The target is the chaperone NapD from Hyphomicrobium, or possibly one domain of it: MRDSDRGAVVHISSAVIRCLPAAVETVRGCIEALGMAEVVHVEGNKLIVIIEGPSSGTVGDCLTQISAYEGVVSAAMVYEQVEPAESAGEEA

The starting binder is a nanobody of 115 residues: QVQLQESGGGLVQAGGSLRLSCAASGSTSRILATTWYRQAPGKQREWVATMFPSGRTRYASSVEGRFTLSRDNAKNTVYLQMNSLKPEDTAVYYCNLIEVYGGYWGQGTQVTVSS

Predicted starting complex, target first:
């Protein structure tokens, strides 16, 4: 039941995390400790983050966890990777 | 904006190797991830591997241990080294570049593995 065509789905999302200026480094460390997220850029009090997981639900749970860290003002998904065009076209 | 060019596909016998390339040009400082997908005829496109800006990599279980991502920062190019190829690896391979607000897809490069 663990065929290659069933285990080859991943969800990748970009997110913008806004936090208090004093919390930026602590929040960065907490995000990177999750093991499914990486802080790509820090622009002042904004952290640009990429998150990957096996489902949209798992990625969403990660964002919810980040939003609860001390010093985080908001955590918003900006882009979610959609399925390839063939699958998307058949679902239209 | 980012432009990408895929290359490196071809025909190879089972057990052989190929290296795919995904070259990016333009405003590459905004790239958050480079991802390879593949799609066999009549099947859903499936994730193969992702490289993050730190150099961290993730692989689908079906290719782990056989495929390796690497990059050449001077050329803004990510490579997918495919070893120990099997007929089930036959597919069109697509490079995907993810940035903050969206993604870019290549036209794909065909990989055919014969027995």
């Amino acid at each position: 039941m663990r065929d290659s065509d069933r285990g080859a789905v991943v969800h990748i999302s970009s997110a913008v995390i806004r936090c208090l200026p004093a919390a930026v480094e602590t929040v960065r460390g907490c995000i990177e400790a999750l093991g499914m997220a990486e802080v790509v850029h820090v622009e002042g009090n904004k952290l640009i983050v990429i998150i990957e997981g096996p489902s949209s639900g798992t990625v969403g749970d990660c964002l919810t966890q980040i939003s609860a860290y001390e010093g985080v003002v908001s955590a918003a998904m900006v882009y979610e990777q959609v399925e390839p065009a063939e699958s998307a076209g058949e679902e239209a | 904006q980012v432009q990408l060019q895929e290359s490196g596909g071809g025909l190879v016998q089972a057990g052989g190797s190929l290296r795919l390339s995904c070259a990016a040009s333009g405003s590459t400082s905004r790239i958050l991830a480079t991802t390879w997908y593949r799609q066999a005829p009549g099947k859903q496109r499936e994730w193969v591997a992702t490289m993050f800006p730190s150099g961290r990599t993730r692989y689908a279980s079906s290719v782990e241990g056989r495929f390796t991502l690497s990059r050449d920062n001077a050329k803004n190019t990510v490579y997918l080294q495919m070893n120990s190829l099997k007929p089930e690896d036959t597919a069109v391979y697509y490079c995907n570049l993810i940035e903050v607000y969206g993604g870019y897809w290549g036209q794909g490069t065909q990989v055919t593995v014969s027995s």

The site lies largely on the target's β-strands, where hydrophobic I12, V40, I48, I50, V78 and Y79 are accompanied by polar S14 and H41 and acidic E38 and E52. The nanobody meets it with all three CDR loops and framework residue W47. Residues are numbered sequentially along each chain, without an antibody numbering scheme. All structures and binding effects here are computed, and none is an experimental finding. Each trial applies its swaps to the incumbent, the best design so far.

Trial 1 pairs R30I in CDR1 with I98M in CDR3. The binder's R30 has no lasting contact, while its I98 rests on the target's I12, Y79 and Q81. The variant outperforms the starting design by a wide margin in silico and becomes the incumbent. I30 packs against the target's H41, and M98 extends the old contacts to S13 and S14, plausibly because an unbranched, flexible chain can follow the strand. The pose also shifts, bringing binder T35 and W47 to the target's C-terminal stretch, so neither swap can claim the gain alone.

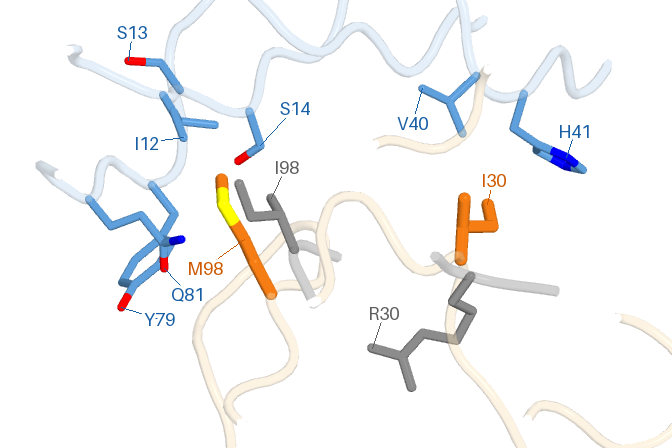
I98M and R30I, with old side chains in gray, new ones in orange, and target residues including I12, S14, H41 and Y79 in blue. Here and below, any dashes link polar atoms that lie close in one sampled model; a bond that most other predictions lack is treated as absent in the text.

Trial 2 combines I30S, P53S in CDR2, and M98F. The outgoing residues touch the target's H41, V40 and the patch around I12 and Y79, respectively. The set is predicted to be strongly deleterious. No reliable pose emerges; removing two nonpolar contacts while putting a rigid ring at 98 may be too much at once.

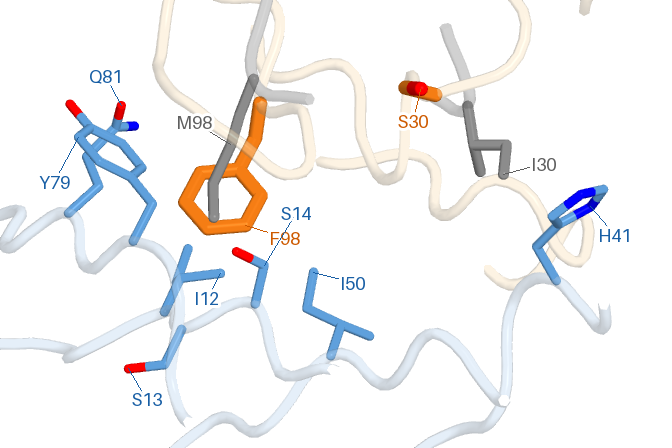
M98F and I30S near target I12, S14, H41 and Y79.

In trial 3, L32H replaces a CDR1 leucine lying on the target's S14 and V40, and T57F replaces a CDR2 threonine that only grazes its G89. This variant is predicted to bind far more weakly. Its placement is uncertain, but a polar imidazole could be a poor substitute for leucine against valine.

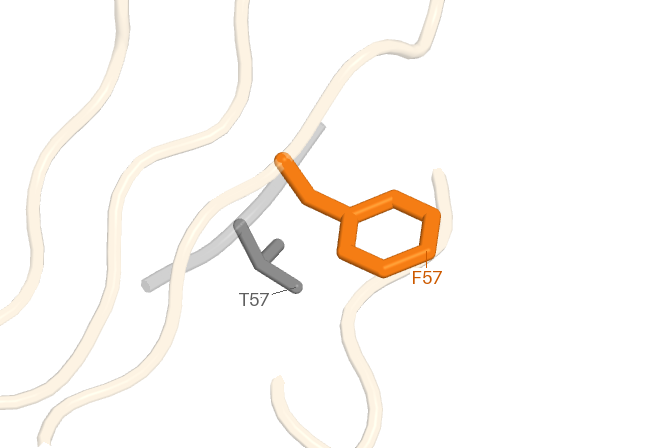
T57F, with no target residue close enough to draw.

Trial 4 makes G102L and G103I, at two CDR3 glycines that merely brush the target's Y79. The result is much inferior by the score. The complex cannot be modelled with confidence, perhaps because the loop needs the backbone freedom of at least one glycine.

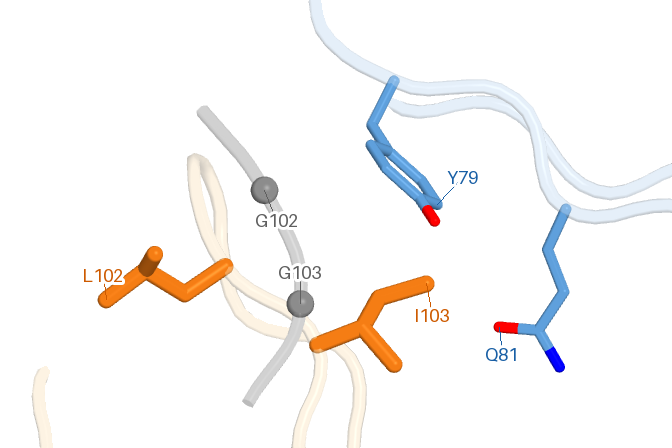
G103I and G102L beside target Y79 and Q81.

Trial 5 introduces E99T and G102Q in CDR3. Binder E99 lightly touches the target's S14 and Y79, and G102 skims Y79. The pair is computed to be favorable, and both swaps enter the incumbent. The new residues are just as peripheral, so contacts do not explain the gain. Shedding a negative charge near an acidic target may help, as may a change in loop shape.

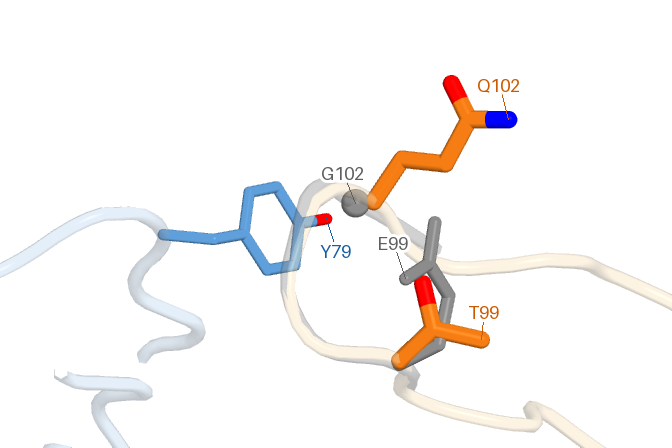
E99T and G102Q near target Y79.

Trial 6 tests I30T with S54A. Binder I30 packs on the target's H41, and the backbone of S54, in CDR2, hydrogen-bonds to its E38. The variant underperforms in silico. A54 keeps the backbone bond, which needs no hydroxyl, but T30 makes no stable contact. Lost packing on H41 is the likelier cost, though the swaps are not separated.

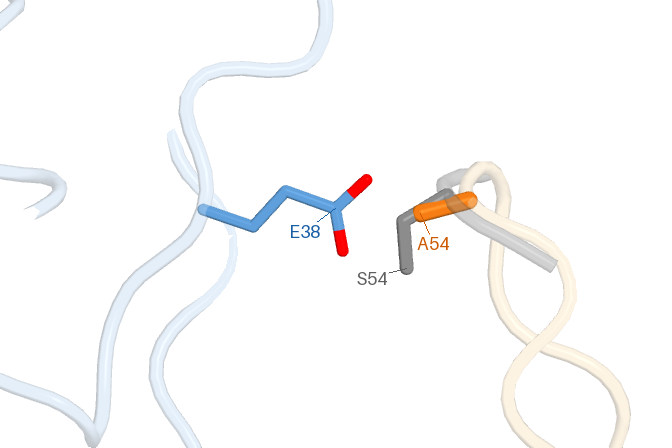
S54A next to target E38.

Trial 7 brings together P53G, T99S and G103R. Binder P53 sits on the target's V40, T99 hardly touches S14 and Y79, and the backbone of G103 now hydrogen-bonds to Y79. The combination is computed to be highly unfavorable. No dependable pose is found; loosening CDR2 while loading a glycine position in CDR3 could disturb both loops.

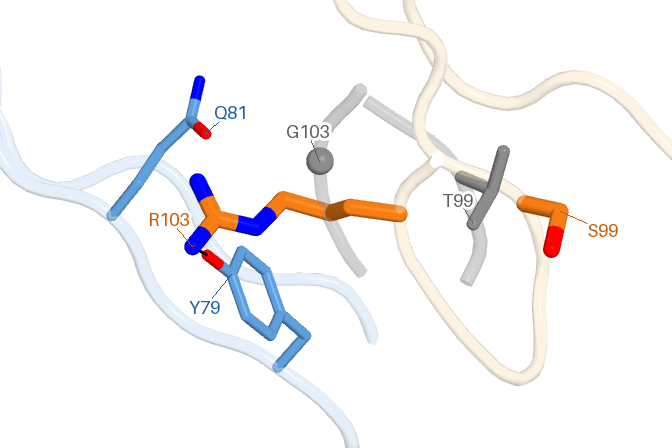
G103R and T99S near target Y79 and Q81.

The swaps in trial 8 are F52Y in CDR2 and G103T. Binder F52 packs on the target's I12, I50 and E52, while G103 makes its backbone bond to Y79. Predicted binding is much weaker. Y52 retains I12 and I50 and hydrogen-bonds to the target's E52. T103, however, packs on Y79 without the backbone bond, and binder M98 loses Q81. The added hydroxyl seems unable to offset a disturbed CDR3.

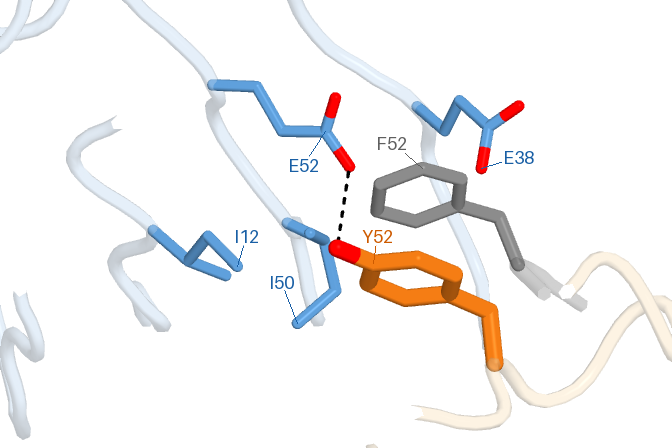
F52Y among target I12, E38, I50 and E52.

Trial 9 makes two conservative swaps, I30L and R56K, at the CDR1 isoleucine on the target's H41 and a CDR2 arginine salt-bridged to its E52. By the score, the variant is far inferior. L30 finds no consistent partner, and K56 gives up the bridge and only brushes the target's G35. Shape evidently matters: leucine branches differently, and lysine lacks the reach and broad hydrogen-bonding edge of arginine.

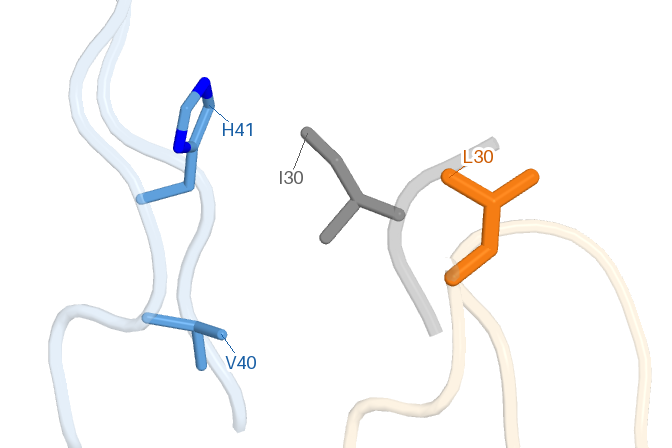
I30L near target V40 and H41.

Trial 10 combines I30V, L32Y and V100T. Binder I30 touches the target's H41, and L32 its S14 and V40; V100, in CDR3, packs on I48 and V78 and bonds to S14 through its backbone. The trio underperforms heavily in silico. With no trustworthy pose the cause is open, though hydroxyl groups at 32 and 100 may sit badly on this hydrophobic surface.

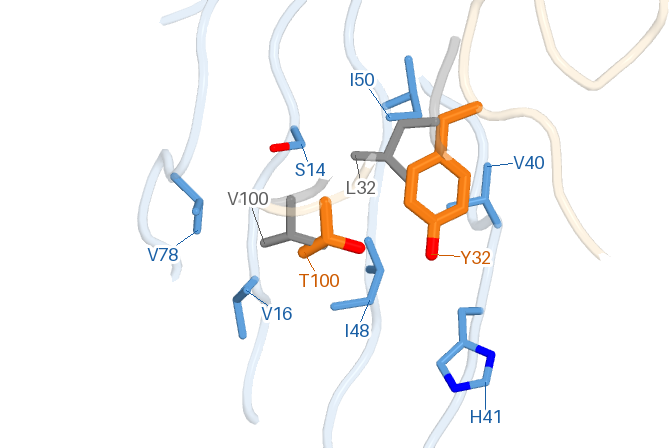
V100T and L32Y near target S14, V40, I48 and V78.

Trial 11 applies T99S and Q102L to residues at the fringe of the interface, T99 near the target's S14 and Y79, and Q102 near Y79. The change is predicted to be severely deleterious. Contacts remain equally faint and offer no explanation. These positions may act through the conformation of CDR3.

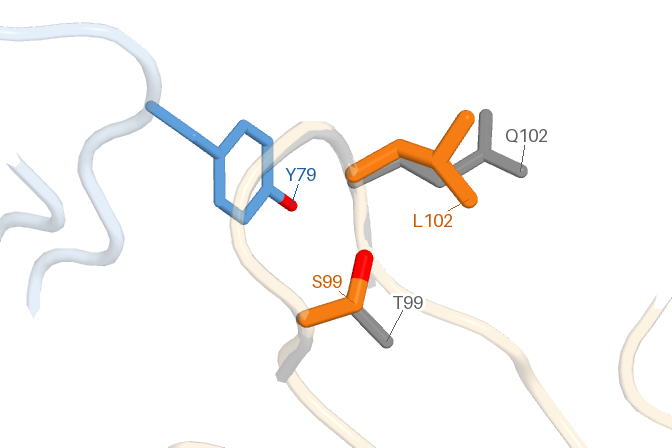
T99S and Q102L near target Y79.

In trial 12, F52H alters the ring lying on the target's I12, I50 and E52, and S54D alters the residue whose backbone bonds to its E38. The variant is predicted to bind much more weakly. H52 hydrogen-bonds to the target's E52 but leaves both isoleucines, and D54 puts its carboxylate close to E38. Lost hydrophobic packing and charge repulsion probably both contribute.

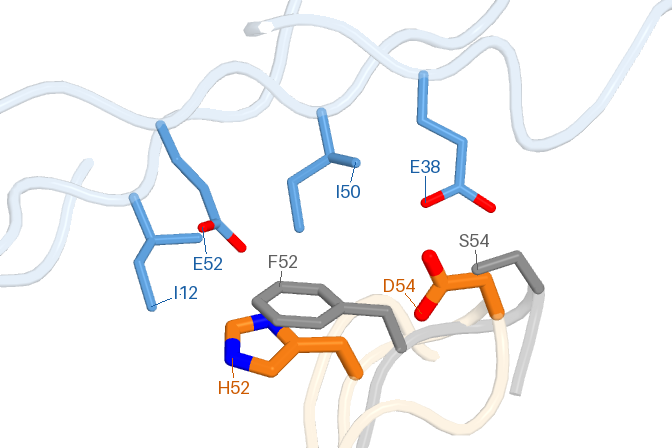
F52H and S54D with target I12, E38, I50 and E52.

Trial 13 joins R58M in CDR2 to Q102V. Binder R58 hydrogen-bonds to the backbone of the target's A85, and Q102 grazes Y79. The variant is inferior by the score. M58 packs on the target's E52 but cannot donate that bond, and V102 stays marginal. The pose moves, forming some contacts elsewhere while binder W47 loses E83 and P84 and F52 loses I12. A weaker hold on the target's tail may be responsible.

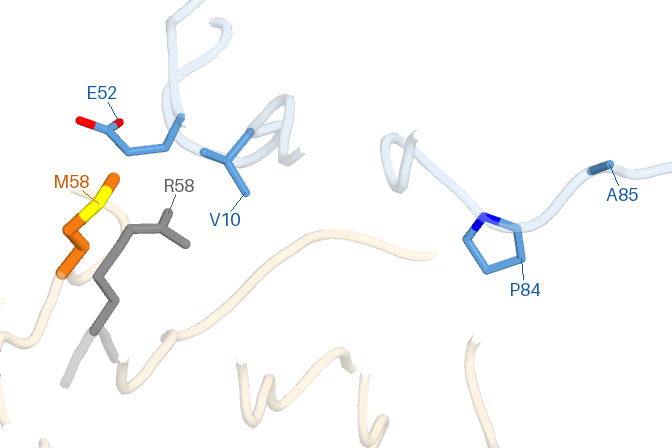
R58M near target V10, E52, P84 and A85.

Trial 14 returns to F52Y, now with G103I. Again F52 starts on the target's I12, I50 and E52, and G103 is bonded to Y79. This pair is computed to be strongly unfavorable. It yields no credible pose, whereas Y52 did with T103, suggesting that the larger side chain at 103 is harder to accommodate.

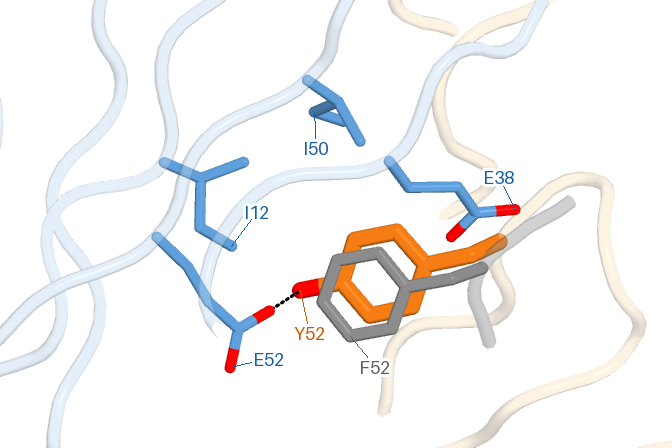
F52Y in the vicinity of target I12, E38, I50 and E52.

Trial 15 changes the same ring and the same bonded glycine, using F52W and G103R. In silico, the variant greatly underperforms the incumbent. Its binding mode is unresolved. Either enlargement could cause crowding; every replacement of G103 has accompanied a large loss, though always alongside another swap.

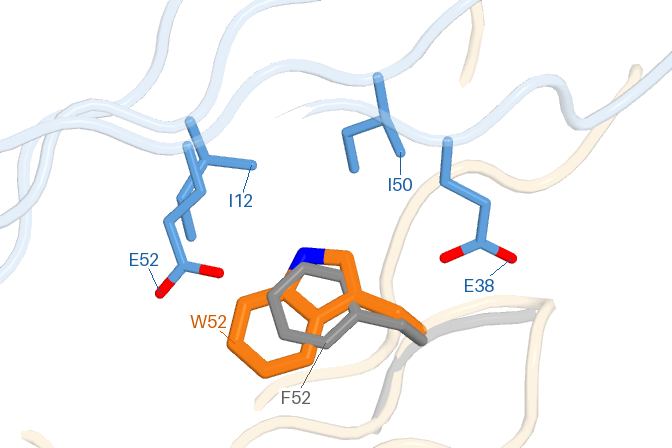
F52W laid onto the incumbent's pose, with target I12, E38, I50 and E52.

Trial 16 makes I31F in CDR1 and T99R. Binder I31 scarcely touches the target's V40, and T99 skims S14 and Y79. The swaps are predicted to be very deleterious. F31 has no persistent contact and R99 remains peripheral. The pose shifts, adding contacts with the target's V10, I12 and I50 but pulling binder W47 from P84, M98 from Q81 and V100 from V78. The added bulk may displace the loops without gripping anything itself.

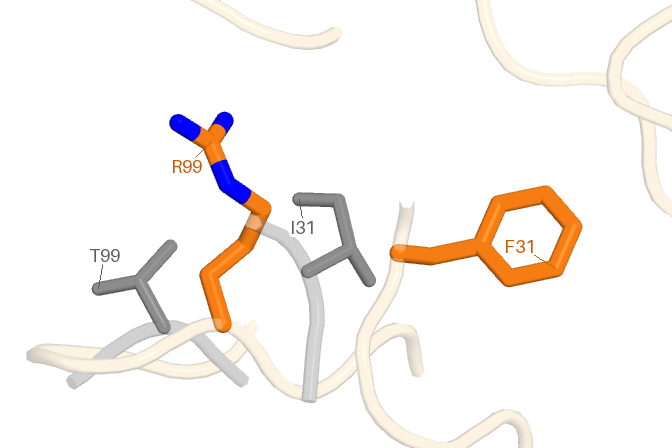
T99R and I31F, with no target residue near enough to show.

Trial 17 reworks CDR2 with F52L, P53S and R58Y. The old residues pack on the target's I12, I50 and E52, rest on V40, and bond to the A85 backbone, respectively. The variant is predicted to bind far more tightly and becomes the incumbent. L52 keeps the target's I12 and E52, though not I50. S53 stays on V40 and adds a hydrogen bond to E38. Y58 packs among V10, E52, A85, S87 and A88 and hydrogen-bonds to the target's E52. Binder M51 and G55 also engage the target's E91, and I30 reaches V40. The loop appears to tie the strands and tail together, but the credit is shared. P53S also featured in the large loss of trial 2, so its value may depend on its companions.

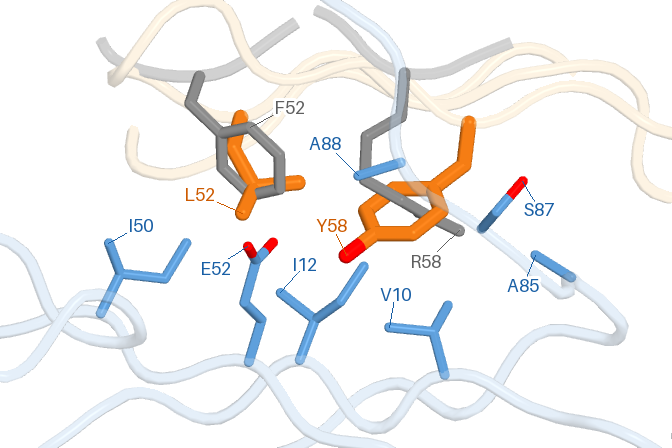
R58Y and F52L among target V10, I12, E52, A85, S87 and A88.

Trial 18 couples T35P with Y58A. Binder T35, at the end of CDR1, only brushes the target's Q81, while Y58 spans V10, E52 and the tail. The outcome is far inferior by the score. No pose is convincing. Alanine removes the ring and its hydroxyl, and proline could separately distort the nanobody's own strand.

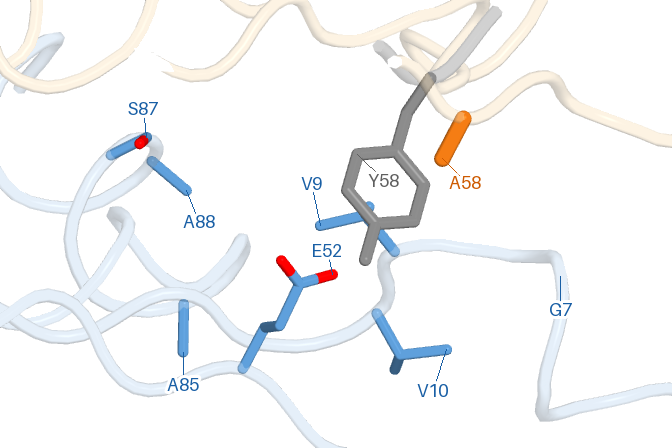
Y58A near target V10, E52, A85, S87 and A88.

Trial 19 pairs Y58N with V100I. Binder Y58 holds the same broad patch, and V100 packs on the target's S14, I48 and V78 while bonding to S14 through its backbone. The pair is computed to be very unfavorable. The arrangement is again uncertain; asparagine probably cannot cover what tyrosine does, and isoleucine may overfill the space at 100.

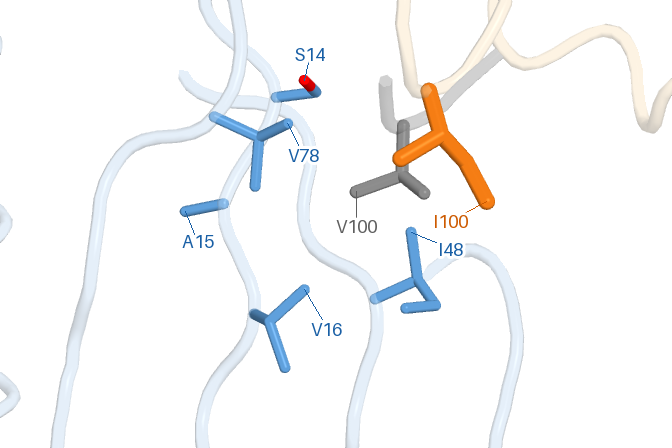
V100I near target S14, V16, I48 and V78.

The best design overall is that of trial 17, which carries R30I, F52L, P53S, R58Y, I98M, E99T and G102Q and far outperforms the start in silico, with a confidently modelled interface: QVQLQESGGGLVQAGGSLRLSCAASGSTSIILATTWYRQAPGKQREWVATMLSSGRTYYASSVEGRFTLSRDNAKNTVYLQMNSLKPEDTAVYYCNLMTVYQGYWGQGTQVTVSS

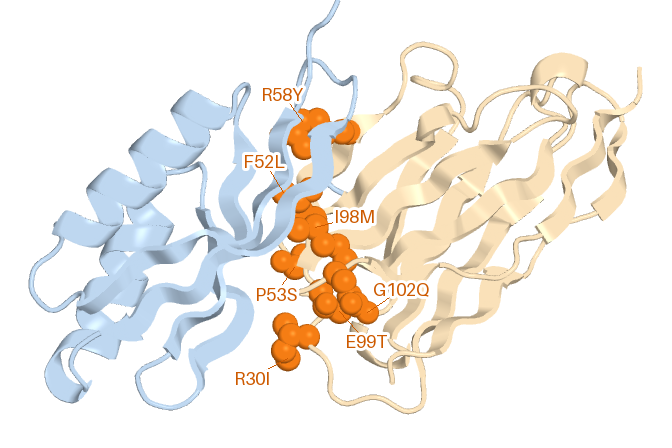
The final complex, with the target in pale blue, the binder in pale orange and side chains that differ from the start as orange spheres.

For this target, the predictions favor aliphatic side chains of well-matched shape over the strands: binder I30 on V40 and H41, L32 and V100 around S14 and I48, L52 on I12, and M98 between I12 and Y79. The target's acidic residues are best met by hydrogen-bond donors and positive charge, with binder S53 and the S54 backbone at E38, R56 and Y58 at E52, Y37 at E83 and R71 at E91. Binder Y58 and W47 supply aromatic surface for the target's tail, which the backbones of G55 and T57 also bind. In CDR3, the predictions favor keeping G103, whose backbone bonds to the target's Y79, along with T99 and Q102 despite their faint contacts.

Since swaps always came in groups, the cautions are inferences. The computed results argue against an acid beside the target's E38, polar or aromatic replacements at binder 32, a small side chain at 58, and anything but glycine at 103. Even close substitutes for I30, R56 and V100 appear only in variants predicted to bind more weakly.